An aspartate on a helix, with a tyrosine next to it and a short loop just beyond, was the landmark of this site. It belonged to a helix-turn-helix (HTH) domain protein from Bacillota, and the binder was a 117-residue nanobody, numbered here sequentially along its chain. The structures and the effects on binding were all a prediction model's best guesses, and none was measured.

The target sequence was: MERKVLIKCRGKQSRPELAKKLGITPQMLGALERGDRTPSLALAKTIADYFGVTVDEIFFNQKRNDTCLKITESTKEVI

The starting nanobody was: QVQLQESGGGLVEAGGSLRLSCLGSGLTSSIRMMGWFRQAPGKEREFVASINTTLGNTNYADSVKGRFTISRDNAKNTVYLQMSSLKPEDTAVYYCAGRLSLLEYVWGQGTQVTVSS

This is the structural model for those sequences.
Amino acid sequence: MERKVLIKCRGKQSRPELAKKLGITPQMLGALERGDRTPSLALAKTIADYFGVTVDEIFFNQKRNDTCLKITESTKEVI
Amino acid sequence: QVQLQESGGGLVEAGGSLRLSCLGSGLTSSIRMMGWFRQAPGKEREFVASINTTLGNTNYADSVKGRFTISRDNAKNTVYLQMSSLKPEDTAVYYCAGRLSLLEYVWGQGTQVTVSS
């Protein structure tokens, strides 16, 4: 099951760029995005904390086709 | 419930300095990132600076790098924006924002900063 929220949080960054910031390999990040691997709890929390979101939103609850709104860049408010 | 209150805005001469404060109240442990946005008359609200409340890392818009510093005190309920080398183009209403989750944000009411030449 593709993890669309994680992919949208990565946005325009390449897998190697984000993987370096997260402390994982690009191959691991790709596997997480494709749903081929389930992250450890520690890794899931590391990634969720990095984006300022919950673990559930980024890894498990894929109900919505939402974008990852970043407070560090131009932010689009959702009302 | 979480609420944010800005303070510290005002009139300052170009080249001057000003420190904005953002006080969080209520369930502030739910805030995952805090930051500052600004909106000048006739322009869209733009990102200024942010701080990750868990990791402590910061980020800045290119237009303010080297002049503005975001910080969070030990109480963790207050975030500051130290503004230095102010320019007339920094004139705007400055808003504090907190990210609670992917799509959930809390905003302050805004504080006016006016930089005269």
């Amino acid at each position: 099951m593709e993890r669309k929220v994680l992919i949208k949080c990565r946005g325009k960054q390449s897998r190697p760029e984000l993987a370096k910031k997260l402390g994982i390999t690009p191959q691991m990040l790709g596997a997480l995005e494709r749903g081929d691997r389930t992250p450890s709890l520690a890794l899931a929390k590391t990634i969720a904390d990095y984006f300022g979101v919950t673990v559930d939103e980024i890894f498990f609850n894929q109900k919505r086709n939402d974008t990852c709104l970043k407070i560090t860049e131009s932010t689009k408010e959702v009302i | 419930q979480v609420q944010l209150q800005e303070s510290g805005g005002g009139l300052v001469e170009a080249g001057g300095s000003l420190r904005l404060s953002c006080l969080g109240s209520g369930l502030t442990s739910s805030i995952r990132m805090m930051g500052w946005f600004r909106q000048a008359p006739g322009k869209e609200r733009e990102f200024v600076a942010s701080i990750n409340t868990t990791l402590g890392n910061t980020n800045y818009a290119d237009s303010v790098k080297g002049r503005f510093t975001i910080s969070r005190d030990n109480a963790k309920n207050t975030v500051y924006l130290q503004m230095s080398s102010l320019k007339p183009e920094d004139t705007a209403v400055y808003y504090c924002a907190g990210r609670l989750s992917l799509l959930e944000y809390v905003w302050g009411q805004g504080t006016q900063v006016t930089v005269s030449s």

In the starting pose, the nanobody's CDR2 met that aspartate, D49, while CDR1 and CDR3 lay against the target's stretch from F51 to V53. CDR3 also reached the target's V5, E57 and L69, and framework residues R45 and W107 engaged the target's E77. Each trial edited the best design so far, the parent sequence, and was compared with it.

The first trial combined G35->I in CDR1 with N52->S in CDR2. G35 had no steady contact with the target, and N52 hydrogen-bonded to the backbone of the target's D49. Per the model, the pair probably enhanced recognition, and it became the parent sequence. The pose shifted: S52 hydrogen-bonded to D49 and nestled against it, and the binder's R99 came to rest on the target's G52. I35 still made no steady contact. The shorter serine may have let CDR2 sit closer, though neither edit was tested alone.

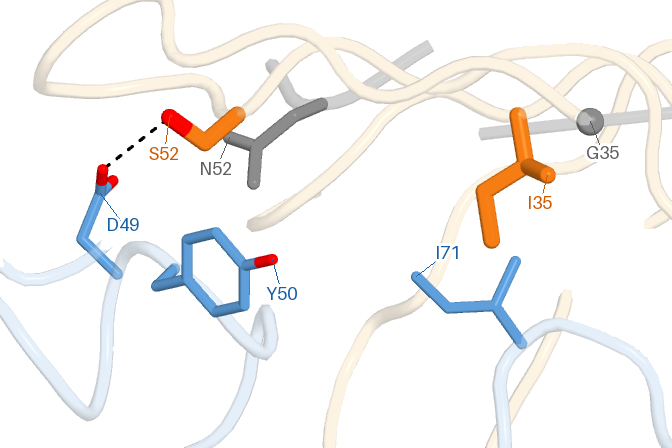
N52->S and G35->I near the target's D49, Y50 and I71, with old side chains gray, new ones orange and target residues blue. Only one of the repeated predictions is pictured each time, with dashes for its possible hydrogen bonds; a bond that most other predictions lack is treated as absent in the text.

Next came N59->R in CDR2, where the asparagine only grazed the target's K21 and Y50. The predicted outcome, against the parent sequence, was a large loss. The model could not place the variant with confidence. A long, positive side chain beside K21 may have been both crowded and repelled.

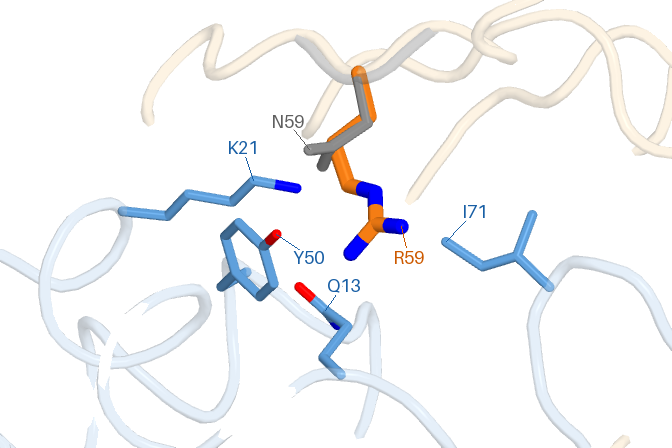
N59->R laid onto the parent's pose, with the target's Q13, K21, Y50 and I71.

The following change was I35->N, at the CDR1 position that lacked steady target contact. The computed outcome for binding was a decline, and no reliable pose emerged. The contacts did not explain this. Isoleucine may have supported the nanobody's own loops in a way a polar amide could not.

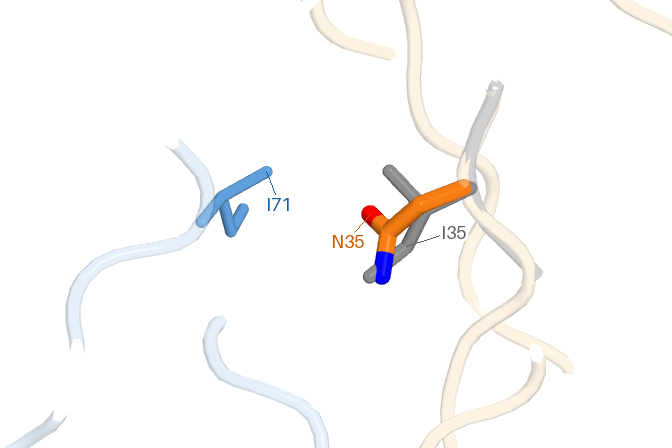
I35->N laid onto the parent's pose, with the target's I71.

M33->Y replaced a CDR1 methionine that lay against the target's F51 and G52. Given this edit, the model expected greatly diminished binding and settled on no convincing pose. Methionine can bend to follow a surface, whereas a rigid ring probably found too little room so near the target's backbone.

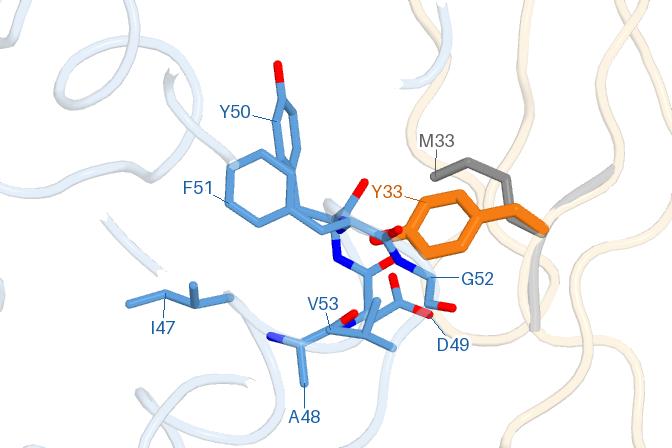
M33->Y laid onto the parent's pose, with the target's I47 through V53.

V106->F enlarged a CDR3 residue that had no lasting contact with the target. In the prediction, the variant seemed to bind far less strongly than the parent sequence, and its placement was uncertain. No lost contact at this position accounted for that, although the ring might have disturbed the shape of CDR3.

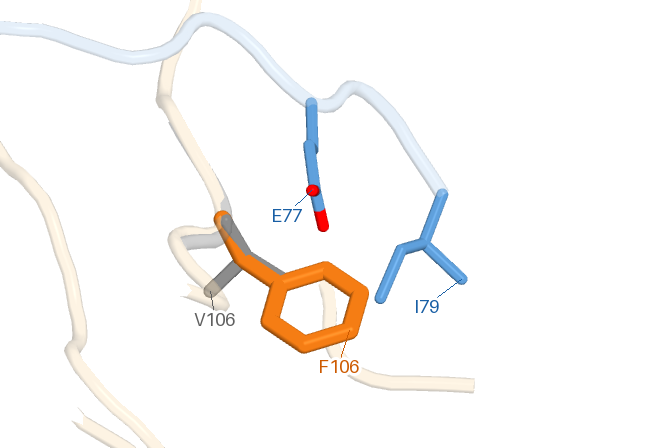
V106->F laid onto the parent's pose, with the target's E77 and I79.

In CDR2, L55->E changed a leucine that rested on the target's T46 and D49 and hydrogen-bonded to D49 through its own backbone. The calculation suggested much poorer binding, with no trustworthy pose. The likely trouble was that glutamate gave up a nonpolar contact and brought a negative charge next to the aspartate.

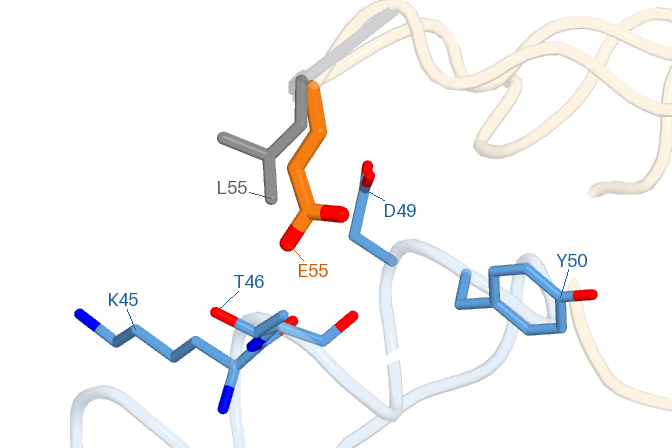
L55->E laid onto the parent's pose, with the target's K45, T46, D49 and Y50.

L103->F and Y105->F were made together in CDR3. L103 leaned on the target's L69, and Y105 just brushed L69 and T75. Per the model, the pair probably impaired recognition severely, and the complex could not be confidently built. Either the added bulk at 103 or the missing hydroxyl at 105 could have been responsible.

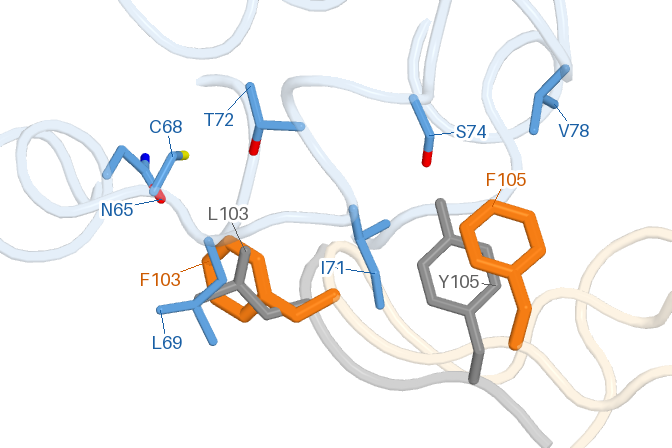
L103->F and Y105->F with target residues including C68, L69, I71 and T72.

N59->Y returned to the CDR2 asparagine at the edge of the target's K21 and Y50. Relative to the parent sequence, the predicted outcome was a heavy loss, without a dependable pose. Since neutral tyrosine fared as poorly as arginine, size looked a better common explanation than charge.

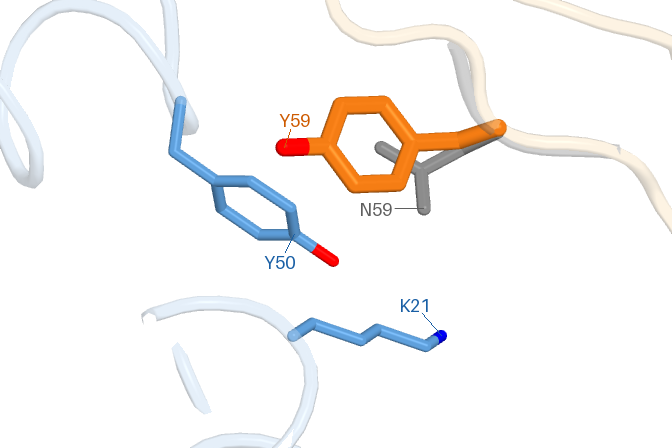
N59->Y laid onto the parent's pose, with the target's K21 and Y50.

Another CDR2 change was S52->Y, at the serine that sat against the target's D49 and hydrogen-bonded to it. The modelled outcome for binding was a steep decline, and the variant had no well-defined pose. Tyrosine kept a hydroxyl but held it much farther out, on a ring that probably could not fit between the loop and the helix.

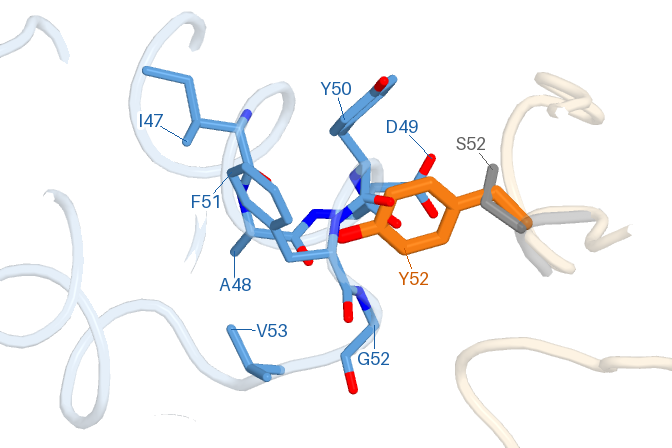
S52->Y laid onto the parent's pose, with the target's I47 through V53.

R32->D in CDR1 was paired with R99->W in CDR3. R32 lay along the target's G52 and V53, while R99 touched G52 and hydrogen-bonded to the backbone of F51. Given these edits, the model expected sharply diminished binding and offered no credible pose. Arginine's reach and hydrogen-bond donors suit exposed backbone at a helix end, and both edits removed one, so their effects could not be separated.

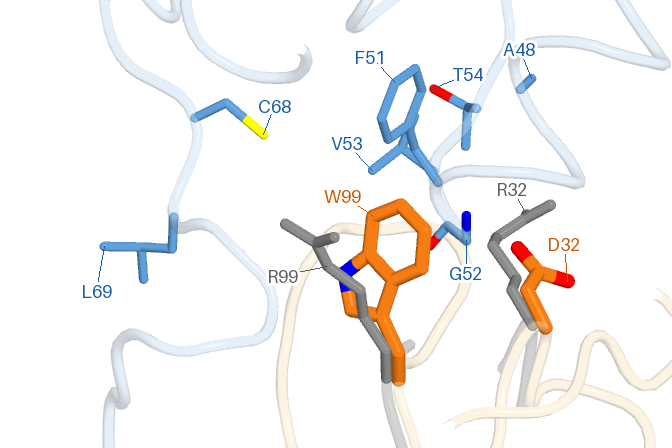
R32->D and R99->W laid onto the parent's pose, with target residues including F51, G52 and V53.

R32->F then changed only the CDR1 arginine that covered the target's G52 and V53. This variant seemed, by prediction, to bind much less strongly than the parent sequence, and it too lacked a reliable pose. A hydrophobic ring was apparently no substitute, which suggested that arginine's flexibility or charge mattered here.

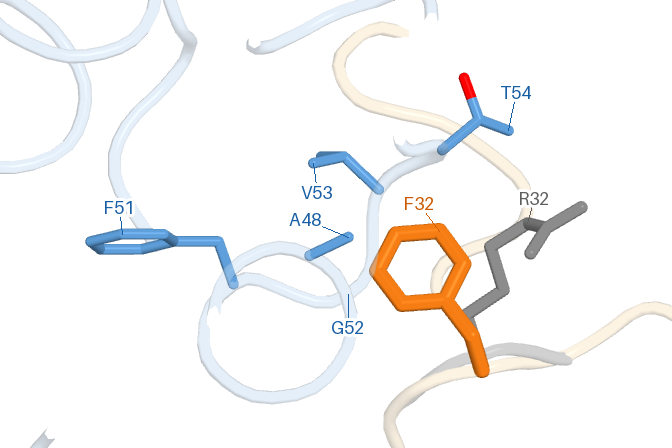
R32->F laid onto the parent's pose, with the target's A48 and F51 through T54.

N57->M altered a CDR2 asparagine that made only glancing contact with the target's D49 and Y50. The calculation suggested better binding, and the edit was carried into the parent sequence. M57 lay against the target's T46, D49 and Y50. Its longer, pliable, nonpolar side chain probably covered a part of the helix face that asparagine had hardly reached.

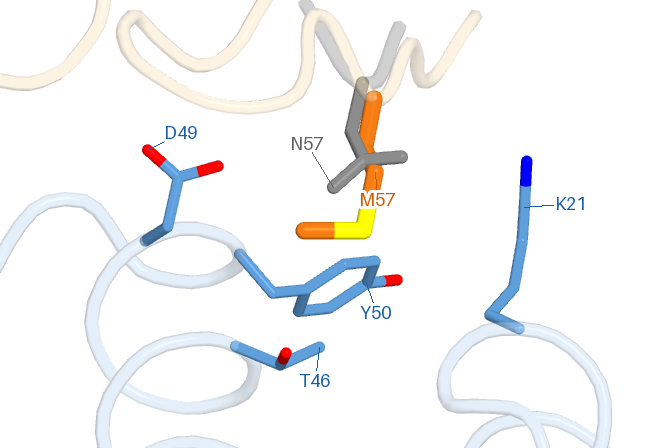
N57->M with the target's K21, T46, D49 and Y50.

L55->N revisited the CDR2 leucine, with its packing on the target's T46 and D49 and its backbone hydrogen bond to D49. Per the model, the edit probably impaired recognition. The pose moved, and N55 kept only the packing on D49. The binder's S52 traded its previous contacts with D49 for a hydrogen bond to that residue's backbone, and the binder's T54 lost its own backbone bond to D49. Taken with the glutamate result, this suggested that a nonpolar side chain at 55 helped seat the whole loop.

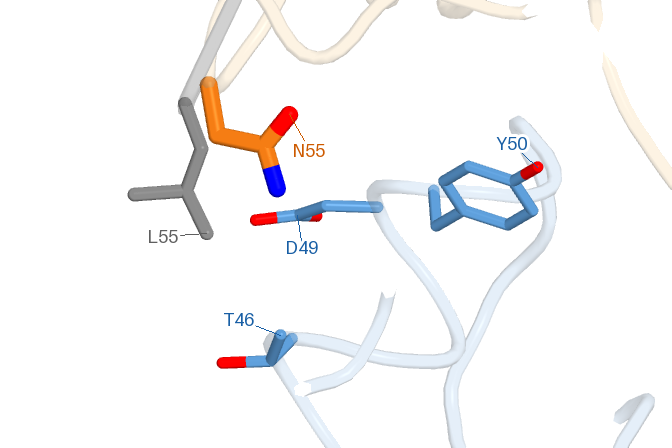
L55->N with the target's T46, D49 and Y50.

S101->L and L102->I came together in CDR3. S101 skimmed the target's G52, V53 and E57. L102 was set among the target's V5, V53, E57 and C68, with its backbone hydrogen-bonded to E57. Against the parent sequence, the computed outcome was a large loss, and no pose was convincing. Branching nearer the backbone at 102 may have spoiled a close fit, or the larger residue at 101 may have crowded it.

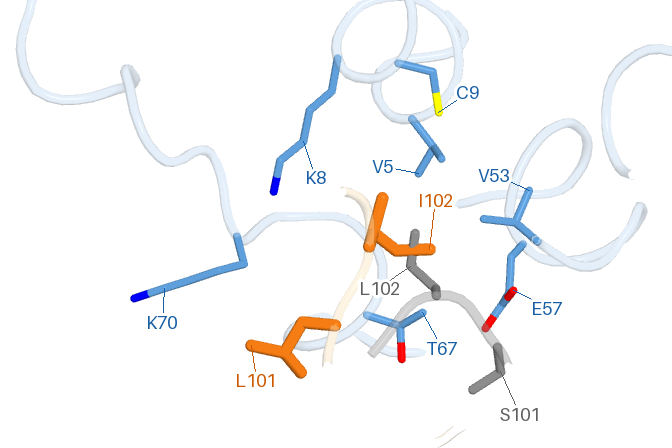
S101->L and L102->I with target residues including V5, V53 and E57.

The next changes were S52->T in CDR2 and L103->I in CDR3. S52 was bonded to and packed against the target's D49, and L103 rested on the target's L69. The predicted outcome for binding was a decline. T52 kept the D49 contacts and added Y50, but I103 left L69 and only grazed T67, while the binder's Y105 moved onto L69. Elsewhere, the binder's M57 lost its contact with T46, N59 its hydrogen bond to Y50, and L102 its packing on E57. Small changes of shape seemed to have spread across the interface, though it was unclear from which edit.

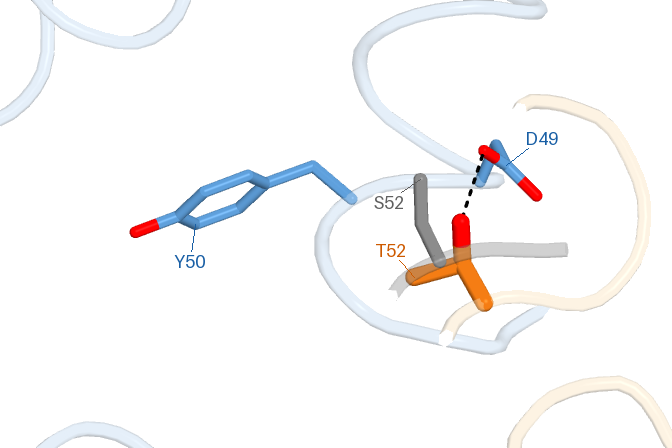
S52->T with the target's D49 and Y50.

T53->A and T54->R changed neighboring residues in CDR2. The binder's T53 scarcely met the target's D49, whereas its T54 lay against D49 and hydrogen-bonded to it through both backbone and side chain. Given these edits, the model expected improved binding, and both were kept. A53 remained marginal. R54 retained the backbone bond and the packing on D49, and it also lay along the target's K45 and hydrogen-bonded to that residue's backbone. Reaching one turn farther along the helix was a plausible source of the gain, but the alanine may have contributed.

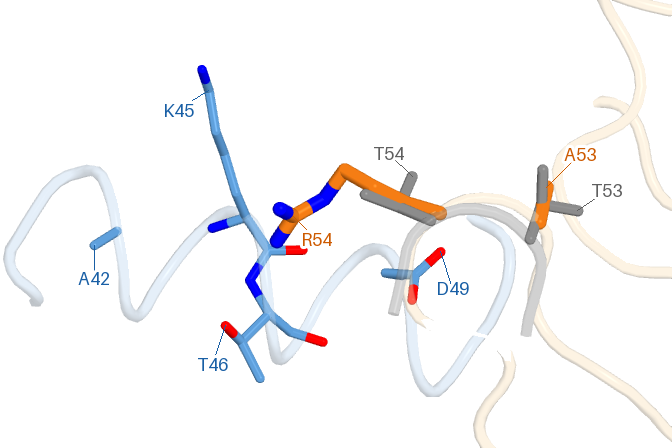
T53->A and T54->R with the target's A42, K45, T46 and D49.

That variant was the best overall, carrying G35->I, N52->S, T53->A, T54->R and N57->M. It was predicted to bind far better than the starting design, with moderate confidence in the modelled interface.

The final sequence was: QVQLQESGGGLVEAGGSLRLSCLGSGLTSSIRMMIWFRQAPGKEREFVASISARLGMTNYADSVKGRFTISRDNAKNTVYLQMSSLKPEDTAVYYCAGRLSLLEYVWGQGTQVTVSS

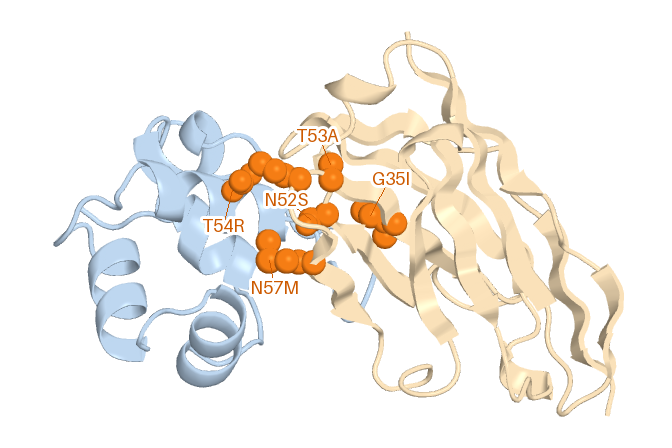
The final complex, with the target pale blue, the binder pale orange and side chains that differ from the start as orange spheres.

Above all, the predictions favored a CDR2 fitted closely around the target's D49 and the helix face from K45 to Y50. That meant a small hydrogen-bonding serine at binder position 52, a long arginine at 54 reaching K45, and nonpolar leucine and methionine at 55 and 57. A compact asparagine suited 59, where it finally hydrogen-bonded to the target's K21 and Y50.

Over the target's F51 to V53, the model preferred the flexible side chains of the binder's R32, M33 and R99. The binder's L102 filled the largely hydrophobic patch formed by the target's V5, V53 and C68, although it and R99 were only ever changed in pairs of edits. Further final contacts came from the binder's Y105 on L69, its framework F47 on I71 and T72, and a salt bridge from its E44 to K76.

The predictions disfavored aromatic rings at binder positions 32, 33, 52, 59 and 106, arginine at 59, acidic or polar replacements at 55, and asparagine at 35. In the model, this target favored side chains that could follow its surface while leaving the close hydrogen bonds around D49 in place.